# An antibody Fv against a Nitrosomonas phage tail assembly chaperone

The starting design is an antibody Fv whose VL domain lies against a helical face of the target, a phage tail assembly chaperone from Nitrosomonas, while VH meets an adjoining basic stretch. All structures and binding outcomes here are computed predictions, with no affinity measurements behind them.

Target sequence: MFKIEQQKTVIWPVPVSIPRDGGRITRSTFDAEFELLPQNEFTAIYQQDGGNDEDLLRRVLVGWQGVADPDGDPFDYSEERRELLIGIPYVRTALVSAYLDCSFGKAAARKN

Starting design: VH: EVQLEQSGAELMKPGASVKISCKATGYTFTDDYIEWIKQRPGHSLEWIGEIDPEDGDTYYNEKVKGKVTFTADASSNTAYMQLSSLTSEDSAVYYCARGQSALEYWGQGTTLTVSS VL: DIELTQSPATLSVTPGDSVSLSCRASQSIDMALHWYQQKSHESPRLLIKYAMFSMSGIPSRFSGSGSGTDFTLSINSVETEDFGVYFCQQSGSSSWTFGGGTKLDIK

Numbering is sequential along each chain. Binder residues carry VH or VL, and unprefixed residues belong to the target.

VL M31, Y50, M52 and F53 cover a hydrophobic patch formed by F42, Y46, V96, L100 and F104, and VL K49 reaches S97 and D101. Nearby, K106 forms salt bridges with VH E35 and E50 and rests against VL W96. VH Y33 lies against R110.

## The VL loops on the helical face

The VL M31Y mutant is predicted to bind more tightly than the starting design. In CDR-L1, methionine reached only F42, whereas tyrosine spans Q39, F42, T43 and F104 and hydrogen-bonds to T43. A ring with a polar tip seems well suited to this border between aromatic and polar residues. Elsewhere, VH S101 replaces VH Q100 in bonding to the K106 backbone, and the salt bridge from VL K49 to D101 opens. This mutant becomes the running best.

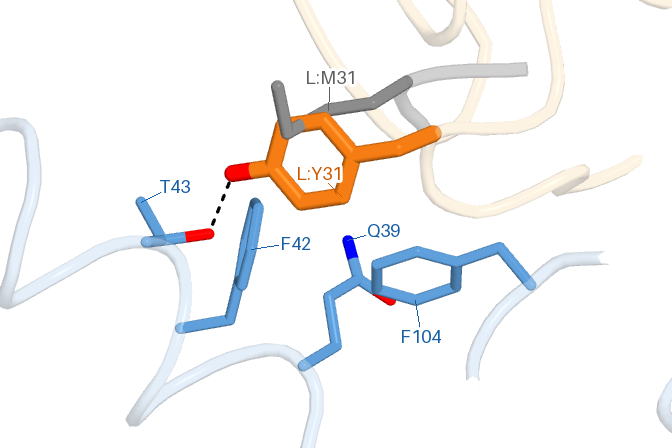
VL M31Y beside Q39, F42, T43 and F104, with the old side chain gray, the new one orange and target residues blue. The close-ups each come from a single predicted structure, whose polar contacts are dashed; the text goes by what most predictions agree on, which may be fewer bonds.

VL Y31V underperforms the running best in silico. Valine still touches F42 and F104 but loses Q39 and T43, suggesting that a short hydrophobic group fills only part of the site.

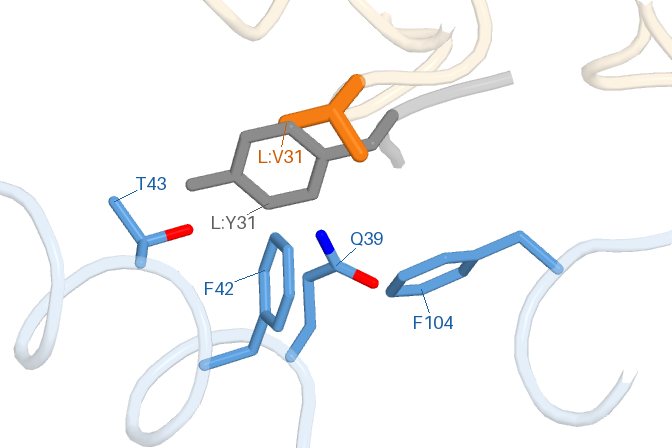
VL Y31V with target Q39, F42, T43 and F104.

With VL F53A, predicted binding is weaker. The CDR-L2 phenylalanine lay against F42, Y46, V96 and L100, while alanine merely grazes L100. The pose shifts, and new polar contacts, including a salt bridge from VH E54 to K111, apparently cannot make up for the missing ring.

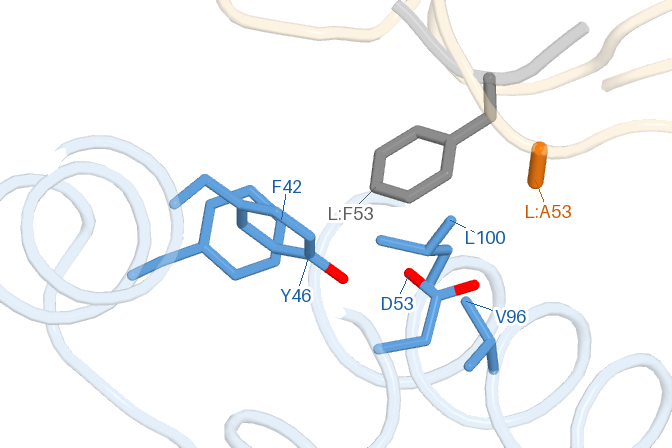
VL F53A with target F42, Y46, D53, V96 and L100.

Combining VL Y31H and VL S94I gives a mutant predicted to bind far more weakly. Histidine hydrogen-bonds to Q39 and touches T43 but leaves F42 and F104. Isoleucine in CDR-L3 only brushes K106 and R110, where serine had no steady contact. The lost aromatic packing is a plausible cause, though the two edits cannot be separated. The running best still carries VL M31Y alone.

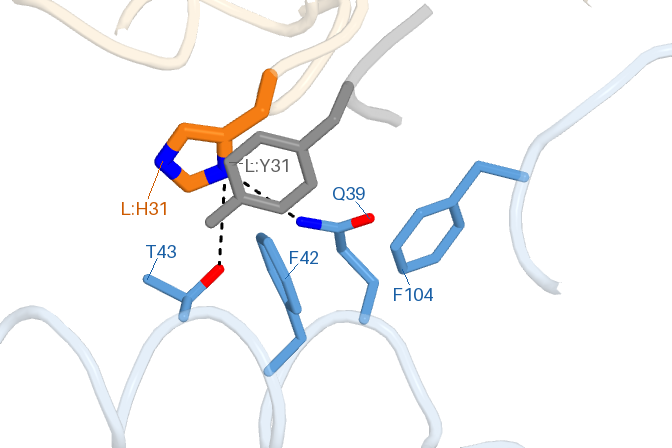
VL Y31H with target Q39, F42, T43 and F104.

## The strands and the basic stretch

The pair VH F29Y and VH Y33M outperforms the running best in silico. Both lie in CDR-H1. VH Y29 settles against P15 on a target strand, where phenylalanine made no lasting contact, and VH Y27 now reaches R27. VH M33 barely meets K106, giving up the tyrosine's packing on K106 and R110 and its hydrogen bond to R110, although the VL S94 backbone now bonds to that arginine. A wider footprint may explain the gain, but neither edit can be credited alone. Both are carried forward.

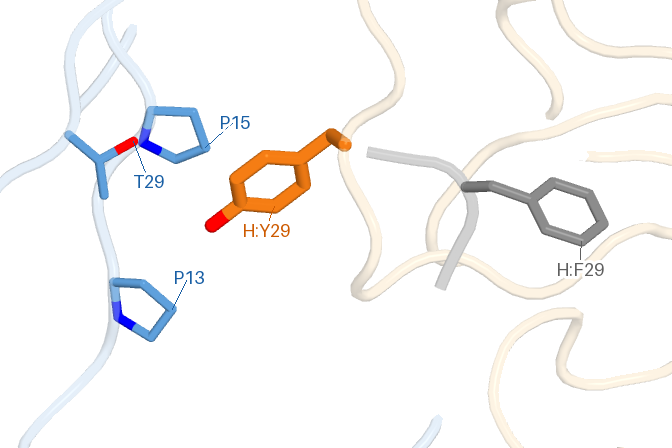
VH F29Y with target P13, P15 and T29, the old binder overlaid on the new pose.

VH E50Q together with VL S93M is predicted to bind more weakly. The CDR-H2 glutamate formed salt bridges with K106 and R110, whereas neutral glutamine only rests against R110. Methionine trades the serine's faint contact with A109 for one with A108. The pose shifts, and K106 also loses VH E35 and VL W96. The missing charge is the likely cause, although it is not tested alone.

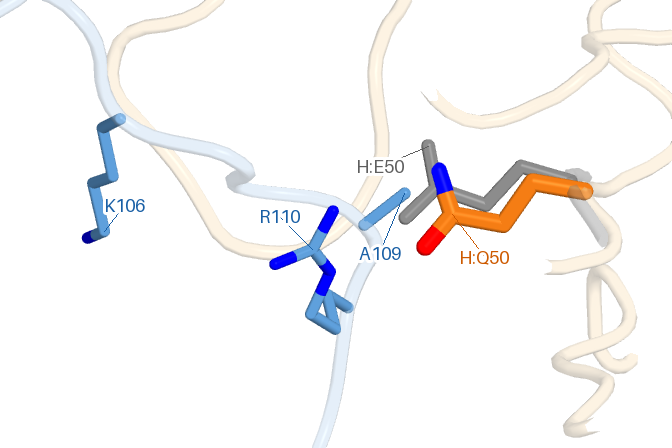
VH E50Q with target K106, A109 and R110.

## Around F104 and the hydrophobic patch

VL Y31N underperforms in silico. Asparagine only skims Q39, F42 and F104 and lacks the tyrosine's hydrogen bond to T43. Polarity without the ring's reach and surface appears insufficient.

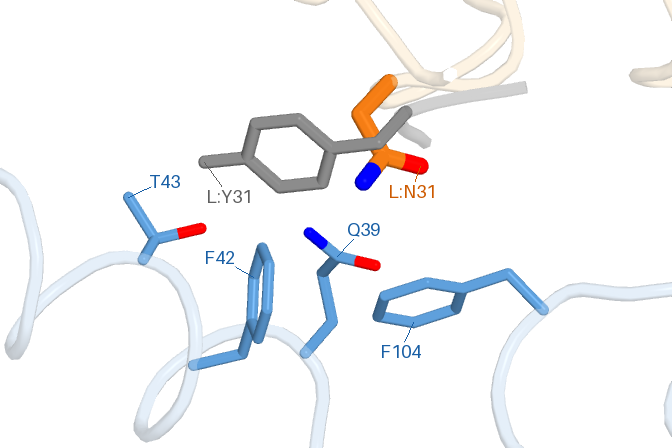
VL Y31N with target Q39, F42, T43 and F104.

VH S101T with VL A32S leaves predicted binding about the same. In CDR-H3, threonine packs against G105 and K106 in place of the serine's hydrogen bond to the K106 backbone. VL S32 bonds to the backbone of F104, which alanine hardly touched. These exchanges may cancel out, and neither edit is kept.

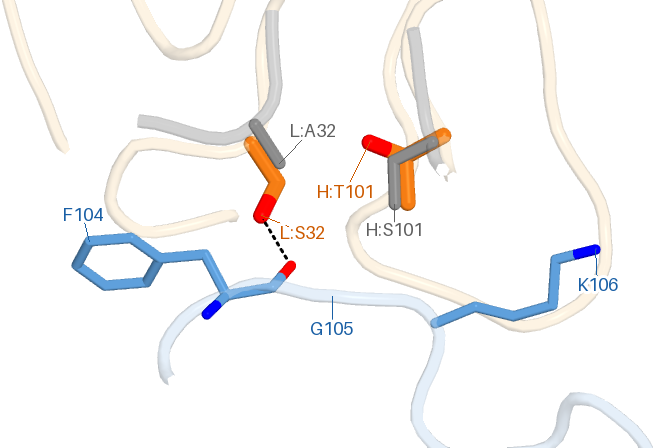
VH S101T and VL A32S with target F104, G105 and K106.

The VL F53Y mutant is predicted to bind more weakly. Tyrosine retains V96 and L100 but loses F42 and Y46. The added hydroxyl may fit poorly in this hydrophobic site and displace the ring.

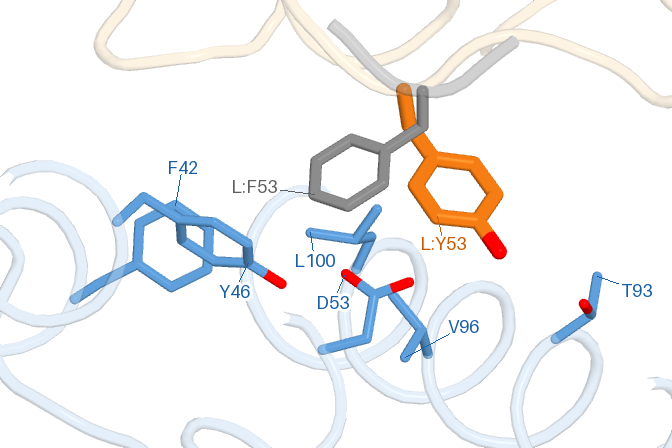
VL F53Y with target F42, Y46, D53, T93, V96 and L100.

Together, VH S101F and VL Y31F underperform the running best in silico. VL F31 keeps the packing on Q39, F42 and F104 but has no hydroxyl for T43. VH F101 spreads over D101, G105, K106 and A107, giving up the serine's bond to the K106 backbone. The pose shifts, and both glutamate salt bridges to K106 break. The new bulk may disturb the lysine's seat, though either edit could contribute.

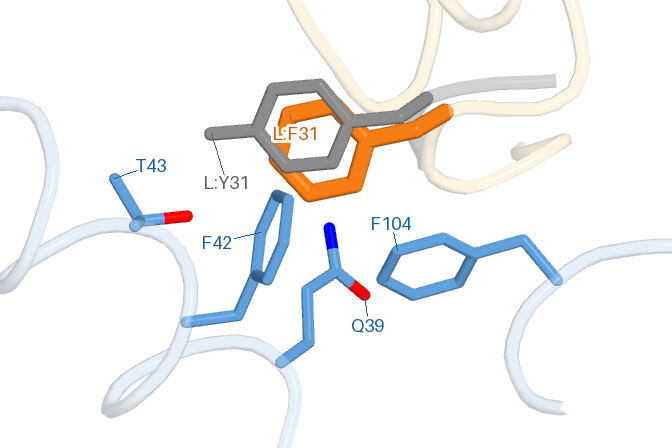
VL Y31F with target Q39, F42, T43 and F104.

Predicted binding also weakens with VL D30S and VL F53L. Serine hydrogen-bonds to Q39, replacing the aspartate's packing on Q39 and F104. Leucine touches V96, S97 and L100 but, like alanine and tyrosine before it, misses F42 and Y46. That recurring loss points to the leucine, without excluding an effect of the serine.

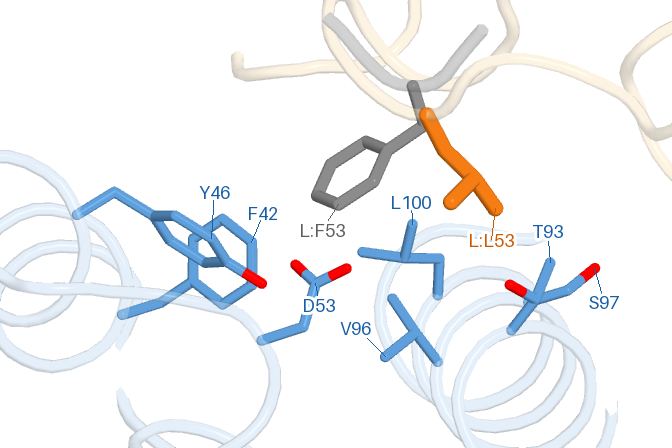
VL F53L with target F42, Y46, V96, S97 and L100.

The mutant carrying VL K49S and VL M52F is predicted to bind far more weakly. Previously, the framework lysine hydrogen-bonded to S97, and the methionine lay against F42 and Y46. The new complex cannot be modelled with confidence, so there are no reliable contacts to explain the drop or assign it to one edit.

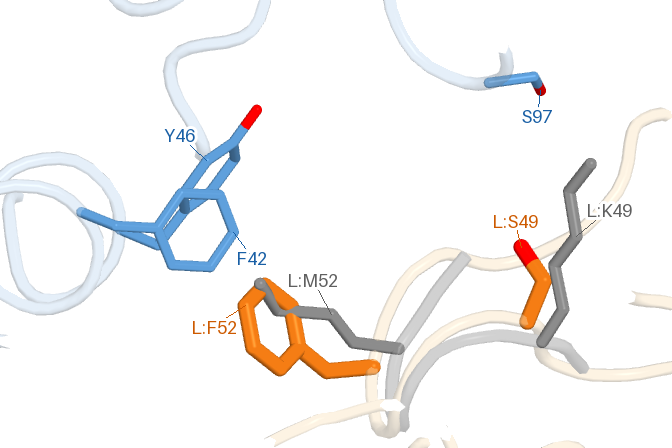
VL M52F and VL K49S with target F42, Y46 and S97.

## Contacts near Q39, R27 and R110

VL D30E performs on a par with the running best in silico. Glutamate touches Q39 and F104 just as aspartate did, so the extra length seems to add little. Aspartate stays.

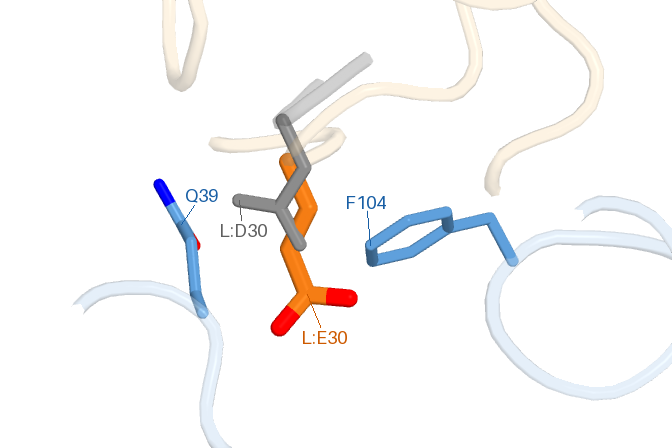
VL D30E with target Q39 and F104.

VH Y27T makes little difference to predicted binding. Threonine loses the tyrosine's contact with R27 and finds no steady replacement, which suggests that this contact contributes little. The edit is not carried forward.

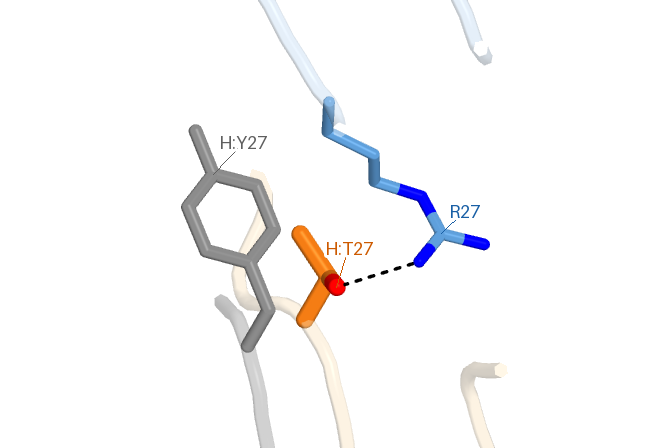
VH Y27T with target R27.

VH M33S combined with VH Y59L outperforms the running best in silico. Serine, like methionine, only grazes K106. In CDR-H2, leucine just brushes R110, against which tyrosine had packed, while VL Y50 gains contact with G105. Smaller side chains might ease the fit around the basic stretch, but the contacts do not clearly explain the gain. Both edits are kept.

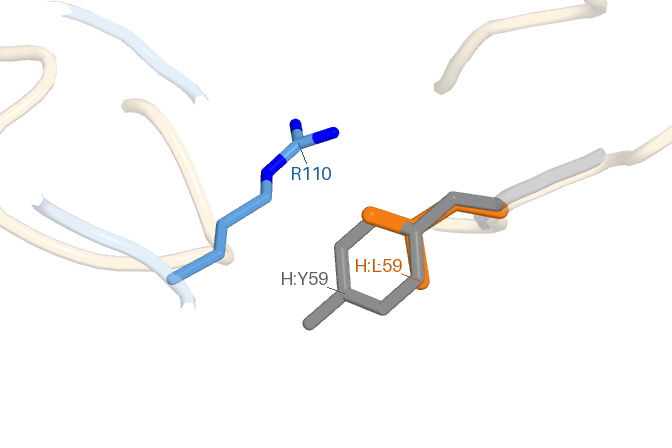
VH Y59L with target R110.

## The interface as a whole

The best design overall carries VL M31Y with VH F29Y, Y33S and Y59L. It is predicted to bind far more tightly than the starting design, and its interface is modelled with confidence.

Final design: VH: EVQLEQSGAELMKPGASVKISCKATGYTYTDDSIEWIKQRPGHSLEWIGEIDPEDGDTLYNEKVKGKVTFTADASSNTAYMQLSSLTSEDSAVYYCARGQSALEYWGQGTTLTVSS VL: DIELTQSPATLSVTPGDSVSLSCRASQSIDYALHWYQQKSHESPRLLIKYAMFSMSGIPSRFSGSGSGTDFTLSINSVETEDFGVYFCQQSGSSSWTFGGGTKLDIK

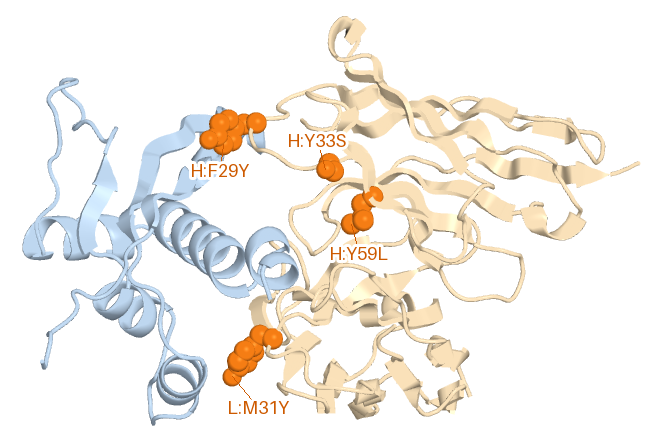
The final complex, with the target pale blue, the binder pale orange and side chains that differ from the start shown as orange spheres.

The predictions favor aromatic coverage of the helical face. VL position 31 does best with tyrosine, which packs against F42 and F104 while bonding to T43. VL position 53 does best with phenylalanine, the only residue tried there that bridges F42 and Y46 to V96 and L100. VL Y50 and M52 complete this cover, with VL K49 bonding to S97 alongside.

At the basic stretch, the favored arrangement has acidic VH E35 and E50 paired with K106, VH E50 also reaching R110, and a small polar residue at VH position 101. Tyrosine at VH position 29 and smaller side chains at VH positions 33 and 59 are favored too, though only as parts of paired edits. VH position 27 and VL position 30 tolerate some change.

The predictions argue against shrinking either VL Y31 or VL F53, adding a hydroxyl to VL F53, changing VL K49 and M52 together to serine and phenylalanine, and making edits that pull K106 away from its acidic partners.